# Fitting a nanobody to a STAS/SEC14 domain-containing protein

The target is a STAS/SEC14 domain-containing protein from Pseudobdellovibrionaceae, possibly one domain of it. Its binding site is mostly helical and mixes hydrophobic and charged side chains.

Target sequence: MLSYREDHTQKFIEFKVSGKLTREEFEAFVEKIQPRLEKWNGIRMVEVIENLDGVEVMALMKDIQFGLKNWGLFNRLEKCAVVADQKWVRSIAEAVDPLFKPEIKVFQPTQIEEARDWVLH

Starting nanobody: QVQLQESGGGLVQPGGSLRLSCAASGSDDIINVAGWYRQAPGKQRELVAAISYYGLTYYADSVKGRFTISRDNAKNTVYLQMNSLKPEDTAVYYCTADLVYTVPDYWGQGTQVTVSS

The predicted pose of the binder on its target:
Amino acid sequence: MLSYREDHTQKFIEFKVSGKLTREEFEAFVEKIQPRLEKWNGIRMVEVIENLDGVEVMALMKDIQFGLKNWGLFNRLEKCAVVADQKWVRSIAEAVDPLFKPEIKVFQPTQIEEARDWVLH
Amino acid sequence: QVQLQESGGGLVQPGGSLRLSCAASGSDDIINVAGWYRQAPGKQRELVAAISYYGLTYYADSVKGRFTISRDNAKNTVYLQMNSLKPEDTAVYYCTADLVYTVPDYWGQGTQVTVSS
């Protein structure tokens, strides 16, 4: 399951993945976010990941970066918070491109409000 | 370590079709981004198509509309359907894996595709 919300005024995007993510769900998400990435600068993003295994966490992180690289949009993001269980911190770190330019910070599920505040300031 | 084995190359007439397959083995890890490069004689290797784990695709301009990349994650296999083949598609085609950031970490041995009358 994937849910999405945005705030146009703040250039804020939040999405949540809970449980197995289907190809169709991921494609629908891409259709929503891609126009924002092409139009907005300084995007503040929160990614909430729950009920995925480590292979799926790695795949999700790498797929998002592949899309951004493919479209030349790495520079549109300013801050990315990843809200995920601490056991995935290393998997997330390993999946991140060393040349990925936005500031990335990982937060625990209990810290979701802290993550939202961090990306906006 | 991942081992990649290509199949499906061969000789075909202009306008014909071939389907390349690439099977991955030797690791429990999932191949995240996979792709196909090609190298014609005297030319640099070029990325032809790529597909991410969840199905985002990339195609070189020279093959858009003619080639289709797909994958079956359960079989750890990537396919390249090549239609409306032209002599300029003649090359060795290489399957690749872990193509996310710069260059692929894993390469197959290559399979020859020849498009000729």
């Amino acid at each position: 399951m994937l849910s999405y919300r945005e705030d146009h005024t703040q250039k804020f995007i939040e999405f949540k993945v809970s449980g197995k993510l289907t190809r169709e769900e991921f494609e629908a998400f891409v259709e929503k976010i891609q126009p924002r990435l092409e139009k907005w600068n300084g995007i503040r993003m929160v990614e909430v990941i729950e009920n995925l295994d480590g292979v799926e966490v790695m795949a999700l992180m790498k797929d998002i970066q592949f899309g951004l690289k493919n479209w030349g949009l790495f520079n549109r993001l300013e801050k990315c918070a990843v809200v995920a269980d601490q056991k995935w911190v290393r998997s997330i770190a390993e999946a991140v491109d060393p040349l990925f330019k936005p500031e990335i910070k990982v937060f625990q599920p209990t810290q979701i409000e802290e993550a939202r505040d961090w990306v906006l300031h | 370590q991942v081992q990649l084995q290509e199949s499906g190359g061969g000789l075909v007439q202009p306008g014909g079709s071939l389907r390349l397959s690439c099977a991955a083995s030797g690791s429990d890890d999932i191949i995240n981004v996979a792709g196909w490069y090609r190298q014609a004689p005297g030319k640099q290797r070029e990325l032809v198509a790529a597909i991410s784990y969840y199905g985002l695709t990339y195609y070189a301009d020279s093959v858009k509309g003619r080639f289709t990349i797909s994958r079956d994650n359960a079989k750890n296999t990537v396919y390249l359907q090549m239609n409306s083949l032209k002599p300029e598609d003649t090359a060795v085609y290489y399957c690749t894996a872990d193509l996310v950031y710069t260059v692929p970490d894993y390469w197959g041995q290559g399979t020859q595709v020849t498009v000729s009358s």

All structures and effects on binding are computed, not measured. Numbering runs sequentially along each chain, without an antibody scheme, and residues are the binder's unless assigned to the target. Each design mutates the incumbent, the best design so far.

## G55W/Y58F/L99F/V100I

Tyr58 rests on target Asn70 and Val100 on target Lys62, while Gly55 and Leu99 make little contact. What follows from G55W/Y58F/L99F/V100I?

Predicted affinity increases, and this becomes the incumbent. In a shifted pose, Trp55 meets target Arg23, Phe58 meets target Phe66, Gly67, Asn70 and Trp71, and Ile100 meets target Val55, Met58 and Ala59. Phe99 finds no lasting partner. Burying more nonpolar surface probably helps.

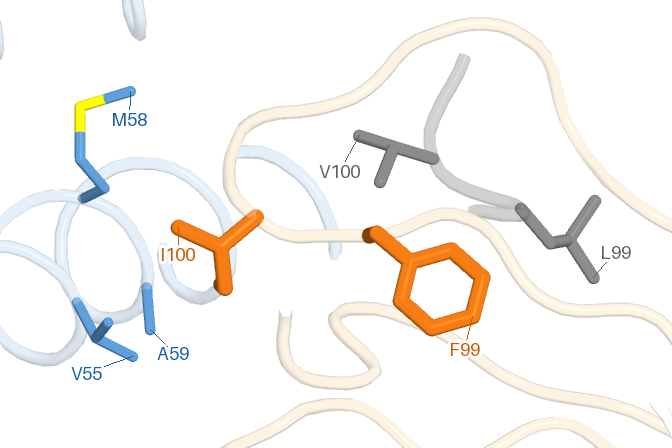
V100I/L99F by target Val55, Met58 and Ala59, with the old binder overlaid on the new pose (old side chains gray, new orange, target blue). Throughout, dashed lines are the polar contacts of just the one model drawn; a bond that most other predictions lack is treated as absent in the text.

## N32F/P104R

Asn32 in CDR1 touches target Lys62, and Pro104 in CDR3 has no stable contact. How does N32F/P104R fare?

It scores above the incumbent and replaces it. Phe32 lies against target Lys62, Asp63 and Phe66, while Arg104 stays unengaged. A ring plausibly suits the lysine's hydrocarbon stem and the neighboring aromatic, though neither mutation is tested alone.

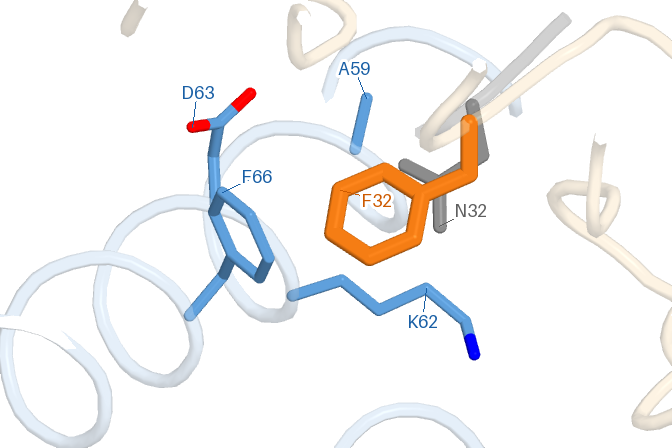
N32F beside target Lys62, Asp63 and Phe66.

## Y53D/Y54F/F58M/Y101T

In CDR2, Tyr53 and Tyr54 hydrogen-bond through their backbones to target Asp63, and Phe58 touches target Phe66 and Asn70. Tyr101 covers target Val55 and Met58. What does Y53D/Y54F/F58M/Y101T do?

Predicted affinity decreases sharply, and no reliable complex emerges. Placing Asp53 near the target's Asp63 may cause repulsion, compounded by lost rings and the missing Tyr54 hydroxyl.

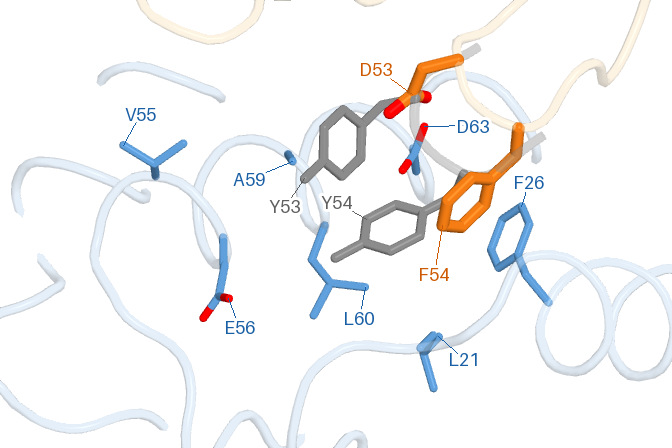
Y53D/Y54F near target Phe26, Ala59 and Asp63.

## I30V/T57Y/I100V

Ile30 contacts target Val55, Thr57 grazes target Arg23, and Ile100 sits on target Met58 and Ala59. Where does I30V/T57Y/I100V place?

It scores below the incumbent. Val30 keeps its partner, Tyr57 hydrogen-bonds to target Arg23, and Val100 trades target Ala59 for a backbone hydrogen bond to target Lys62. The new bonds may not repay the trimmed hydrophobic bulk.

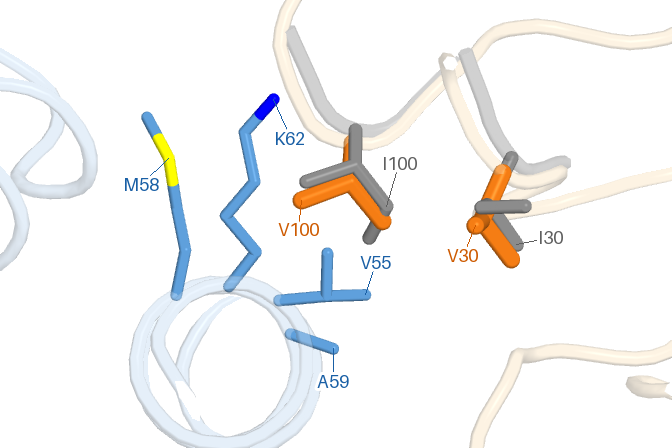
I30V/I100V with target Val55, Met58, Ala59 and Lys62.

## F32D/Y53F/Y54L

Phe32 borders target Asp63, Tyr53 covers target Val55 and Ala59, and Tyr54 nestles among target Leu21, Phe26, Ala59, Leu60 and Asp63. What comes of F32D/Y53F/Y54L?

The set is predicted to be strongly deleterious, and the pose is uncertain. Likely liabilities are an acid beside the target's Asp63 and a leucine too short to replace Tyr54.

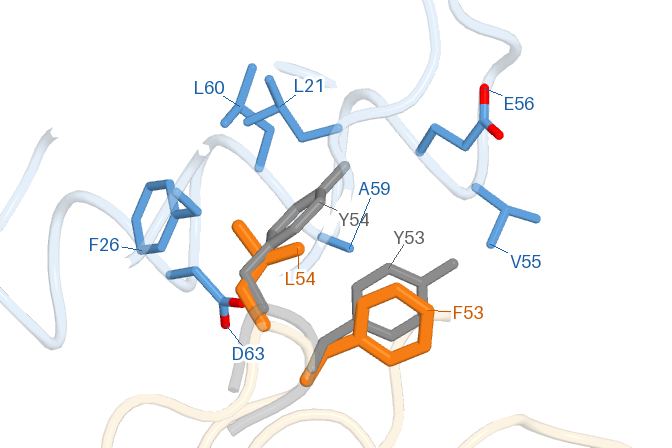
Y53F/Y54L near target Leu21, Phe26 and Asp63.

## Y54W/W55F/T57A

Tyr54 also hydrogen-bonds to the target's Glu56 backbone. Trp55 leans on target Thr22 and Arg23, and Thr57 brushes the latter. How does Y54W/W55F/T57A compare?

It scores far below the incumbent. The pose shifts, Trp54 loses that bond and target Leu60, Phe55 keeps only target Arg23, and Ala57 disengages. Tryptophan may fit the tyrosine's pocket poorly.

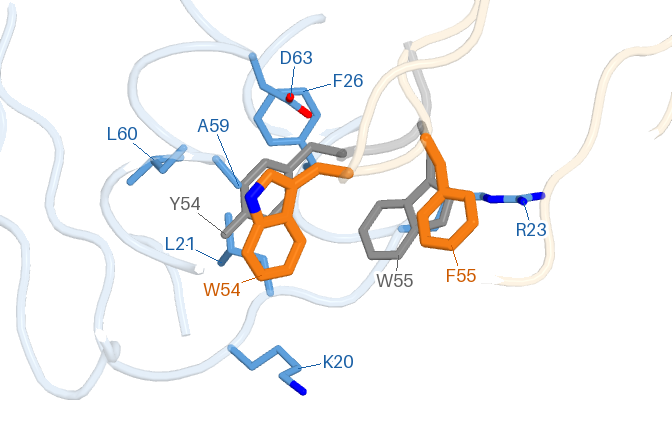
Y54W/W55F with target Arg23, Phe26 and Leu60.

## Y54N/Y101G

Tyr54 occupies the pocket by target Phe26, while Tyr101 in CDR3 contacts target Val55 and Met58. What is the effect of Y54N/Y101G?

The pair is predicted to be very harmful, leaving no dependable pose. Removing both rings presumably strips hydrophobic packing from two loops at once.

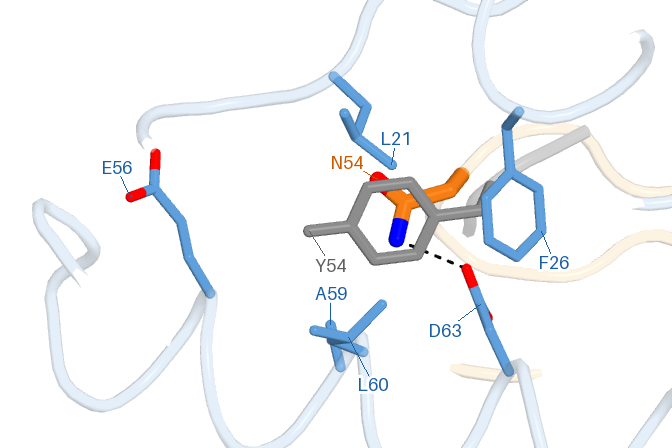
Y54N among target Leu21, Phe26 and Leu60.

## V33I/Y53N/I100L

Val33 touches target Phe66, while Tyr53 and Ile100 share the target's Val55, Met58 and Ala59 patch. What happens with V33I/Y53N/I100L?

Predicted affinity decreases greatly. Ile33 and Leu100 keep their partners, but Asn53 hardly reaches the target, and Tyr54 loses its bond to target Glu56. The ring at 53 may help seat CDR2.

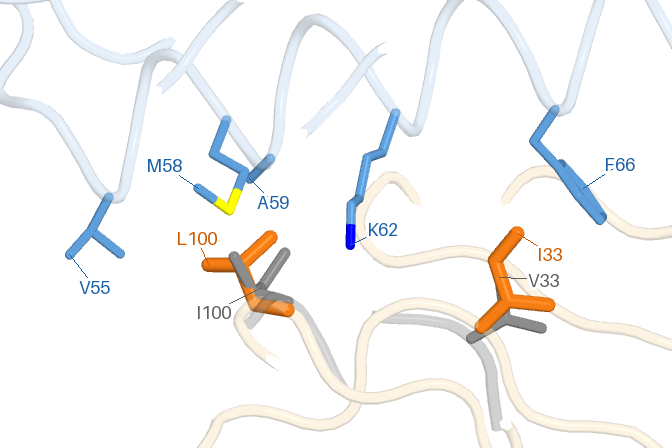
V33I/I100L by target Met58, Ala59 and Phe66.

## Y53H/Y54W/F99L

Tyr53 and Tyr54 both engage target Ala59 and Asp63, while Phe99 skims target Lys62. How does Y53H/Y54W/F99L perform?

This design scores well below the incumbent. Trp54 reaches target Lys20 and Leu52 but loses the bond to target Glu56. His53 loses target Val55 and its backbone bond to target Asp63, and Leu99 stays marginal. Extra reach apparently cannot offset these losses.

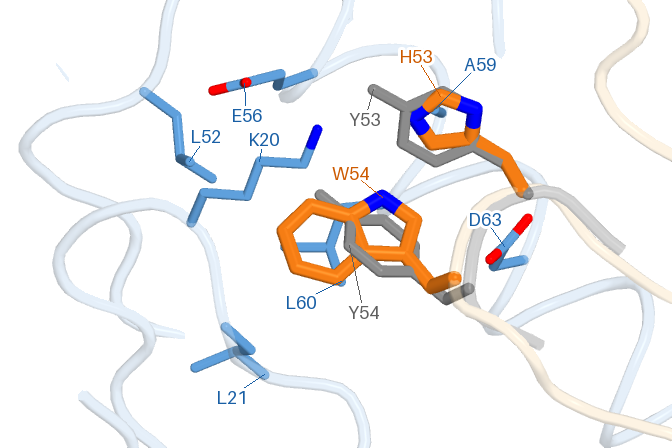
Y53H/Y54W near target Lys20, Leu52 and Asp63.

## V33F/F58L/F99D

Val33 and Phe58 both contact target Phe66, and Phe99 lies at the edge by target Lys62. What does V33F/F58L/F99D bring?

It is predicted to be deleterious. Phe33 still meets target Phe66, but Leu58 only grazes it, Phe32 and Ser52 lose it, and Asp99 finds no partner. Thinner packing around that target ring is a plausible cause.

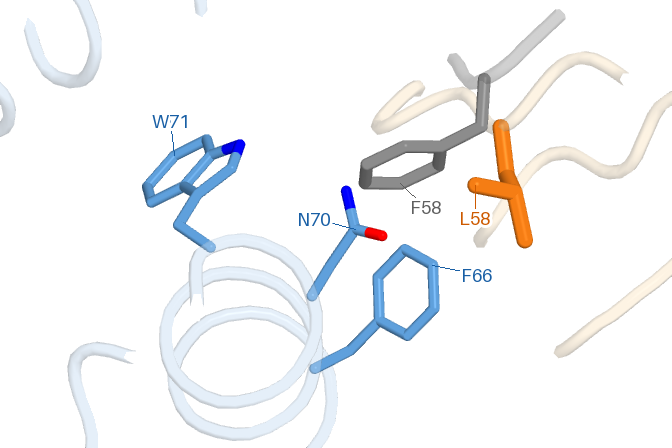
F58L beside target Phe66, Asn70 and Trp71.

## F32S/Y53W

Phe32 spans target Lys62, Asp63 and Phe66, and Tyr53 lies on target Val55 and Ala59. How does F32S/Y53W turn out?

The pair is predicted to be neutral, so the incumbent stays. Ser32 makes little contact, but Trp53 preserves the tyrosine's interactions, and Ala50 and Leu56 now meet target Phe66. The larger ring or this repacking may compensate for losing Phe32.

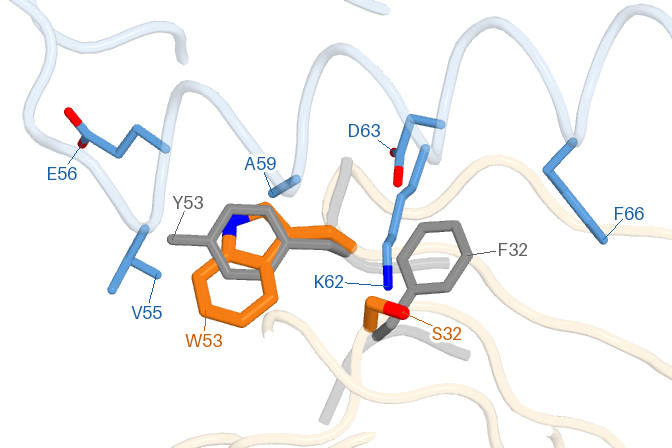
F32S/Y53W with target Val55, Ala59, Lys62 and Phe66.

## F99Q/I100V/Y101L

Phe99 brushes target Lys62, while Ile100 and Tyr101 together cover target Val55, Met58 and Ala59. What results from F99Q/I100V/Y101L?

Predicted affinity decreases. Gln99 remains peripheral and the smaller residues still cover the patch, so local contacts explain little. The cost may lie in CDR2, where Tyr53 loses target Val55 and Tyr54 its bond to target Glu56.

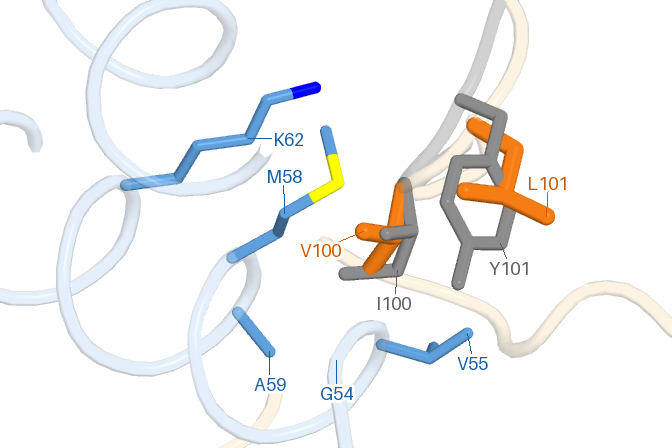
I100V/Y101L against target Val55, Met58 and Ala59.

## Y53N/Y54R/T57E/Y101W

Tyr53 and Tyr101 touch target Val55, Tyr54 sits by target Leu21 and Phe26, and Thr57 skims target Arg23. Where does Y53N/Y54R/T57E/Y101W land?

It scores far below the incumbent and cannot be placed reliably. Burying arginine's charge in a largely nonpolar pocket is one likely penalty among several.

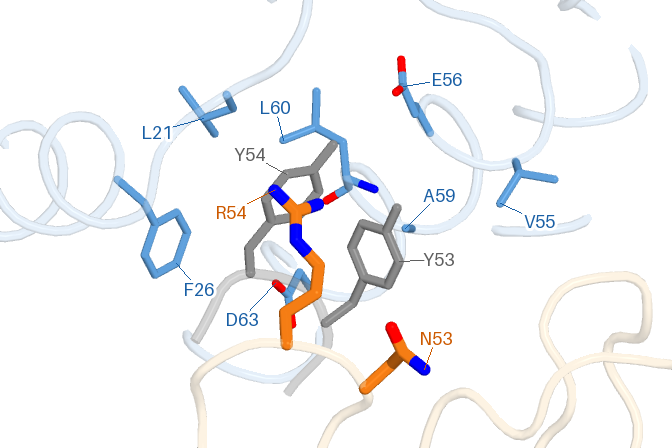
Y53N/Y54R near target Leu21, Phe26 and Asp63.

## I30D/D98E/T102D

Ile30 in CDR1 rests on target Val55, whereas Asp98 and Thr102 in CDR3 lack steady partners. What does I30D/D98E/T102D do?

The set is predicted to be beneficial and becomes the incumbent. Asp30 only brushes target Val55, Glu98 grazes target Lys62, and Asp102 stays free. Ile100 gains a backbone hydrogen bond to target Lys62. That bond or attraction to the lysine may contribute, but the contacts give no clear explanation.

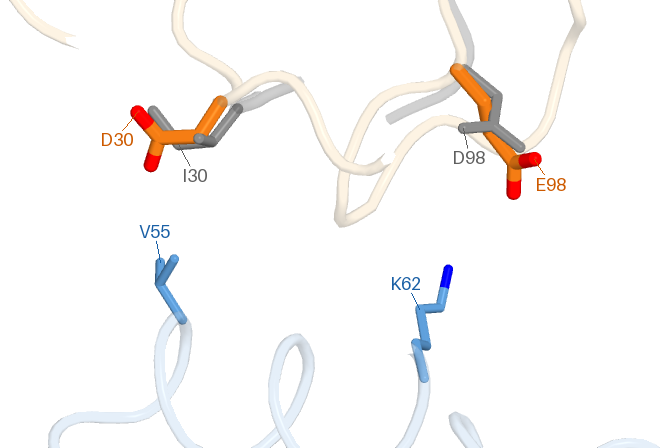
I30D/D98E with target Val55 and Lys62.

## S52G/Y54W/L56I/Y101F

Ser52 hydrogen-bonds to target Asp63, Tyr54 fills its pocket, Leu56 touches target Phe26 and Trp71, and Tyr101 touches target Val55 and Met58. How does S52G/Y54W/L56I/Y101F fare?

Predicted affinity decreases steeply. Trp54 and Ile56 broaden their contacts, with Trp54 even keeping the bond to target Glu56. However, Gly52 lacks the serine's hydrogen bond and Phe101 loses target Met58. Leaving the target's Asp63 less well paired may outweigh the added packing.

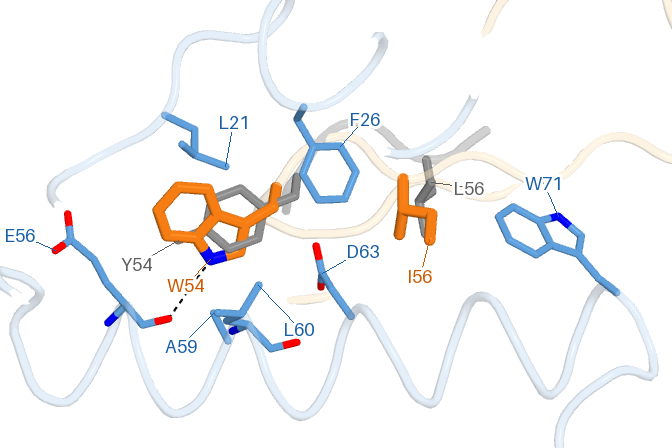
Y54W/L56I among target Phe26, Asp63 and Trp71.

## W55G/F58Y

Trp55 lies along target Arg23, and Phe58 contacts target Phe66, Asn70 and Trp71. What happens when W55G/F58Y restores the starting residues?

The reversal is predicted to be very harmful. Gly55 scarcely reaches the target, and Tyr58 keeps only target Asn70. This supports Trp55 and Phe58 as a pair without separating them. Tryptophan can stack on arginine, and a ring without a hydroxyl may better suit the aromatic patch.

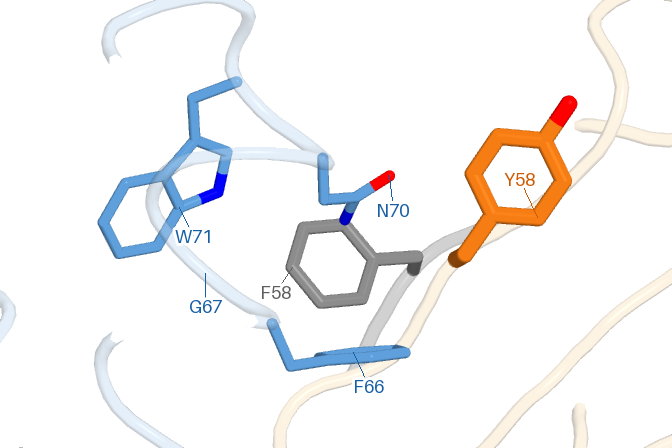
F58Y by target Phe66, Gly67, Asn70 and Trp71.

## Y53K/L56A

Tyr53 covers target Val55 and Ala59, and Leu56 bridges target Phe26 and Trp71. What follows from Y53K/L56A?

Predicted affinity decreases sharply, with no trustworthy pose. Lysine is probably a poor substitute for a ring on this nonpolar surface, and alanine too short to bridge the aromatics.

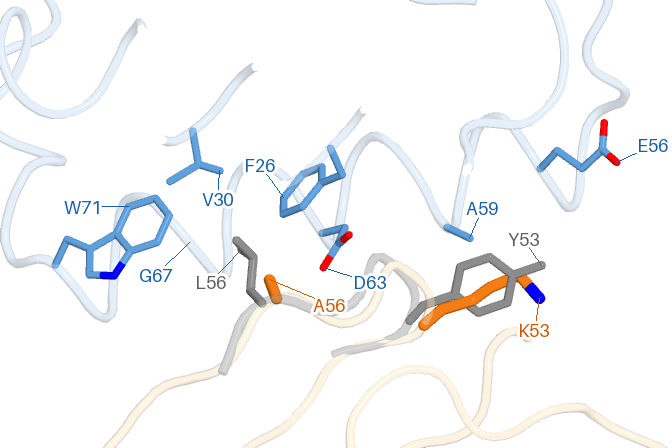
Y53K/L56A near target Phe26, Ala59 and Trp71.

## F32L/V103T

Phe32 meets target Lys62, Asp63 and Phe66, while Val103 just brushes that lysine. How does F32L/V103T compare?

It scores below the incumbent. Leu32 keeps only target Lys62, and Thr103 remains marginal. Losing the ring may matter here because, unlike in F32S/Y53W, no new packing appears elsewhere.

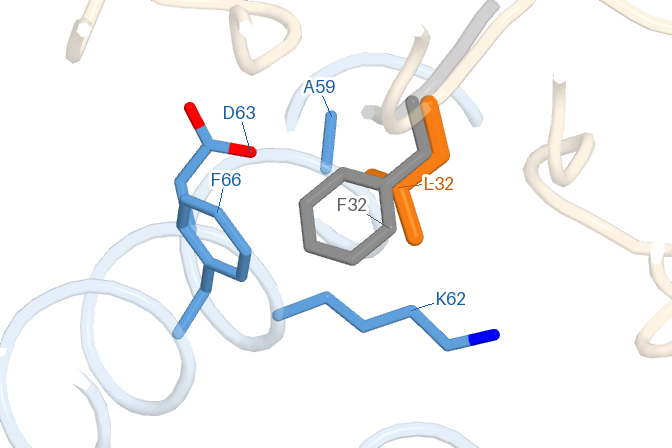
F32L beside target Lys62, Asp63 and Phe66.

## A50I/Y54M/F58Y/I100V

Ala50 grazes target Phe66, which Phe58 contacts. Tyr54 occupies its pocket, and Ile100 sits on target Met58 and Ala59. What comes of A50I/Y54M/F58Y/I100V?

The combination is predicted to be strongly deleterious. Ile50 gains target Phe66 and Tyr58 keeps its partners, but Met54 loses target Ala59, Leu60 and the Glu56 bond, and Val100 trades target Ala59 for Val55. An underfilled pocket seems the likeliest cause.

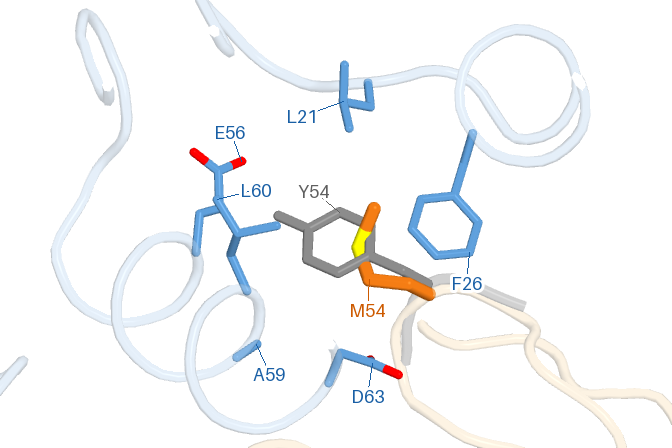
Y54M among target Phe26, Glu56, Ala59 and Leu60.

## The final design and what the target favors

The best design carries I30D/N32F/G55W/Y58F/D98E/L99F/V100I/T102D/P104R. It scores far above the start, and its interface is predicted with confidence.

Final sequence: QVQLQESGGGLVQPGGSLRLSCAASGSDDDIFVAGWYRQAPGKQRELVAAISYYWLTFYADSVKGRFTISRDNAKNTVYLQMNSLKPEDTAVYYCTAEFIYDVRDYWGQGTQVTVSS

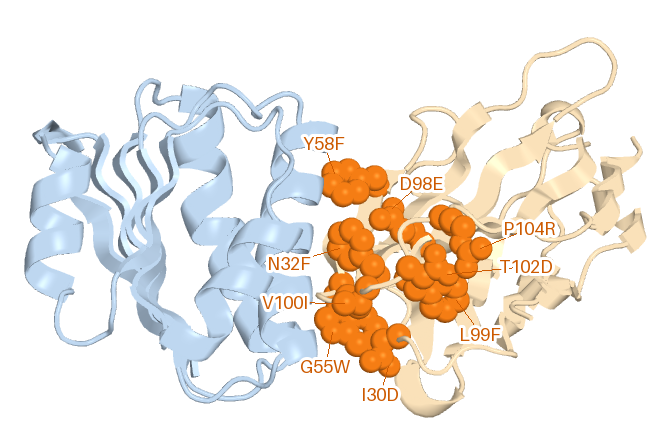
The final complex, target pale blue and binder pale orange, with side chains that differ from the start as orange spheres.

The predictions favor an interface centered on CDR2, although mutations always come in groups, so individual roles are inferred. Ser52 and the backbones of residues 53 and 54 hydrogen-bond to target Asp63. Tyr54 fills the pocket lined by target Leu21, Phe26, Ala59 and Leu60 and bonds to the target's Glu56 backbone. Every design replacing it scores far lower, even with another aromatic. Position 53 suits a large ring, either tyrosine or, alongside F32S, tryptophan.

Around this center, the predictions favor Trp55 on target Arg23, Leu56 between target Phe26 and Trp71, and Phe32, Val33 and Phe58 around target Phe66. In CDR3, the bulky Ile100 and Tyr101 cover target Val55, Met58 and Ala59.

Acidic residues are favored as a set at peripheral positions 30, 98 and 102. The predictions argue against charges at 32, 53 or 54, against shrinking hydrophobic side chains without compensation, and against giving up the hydrogen bonds to target Asp63 for broader contact.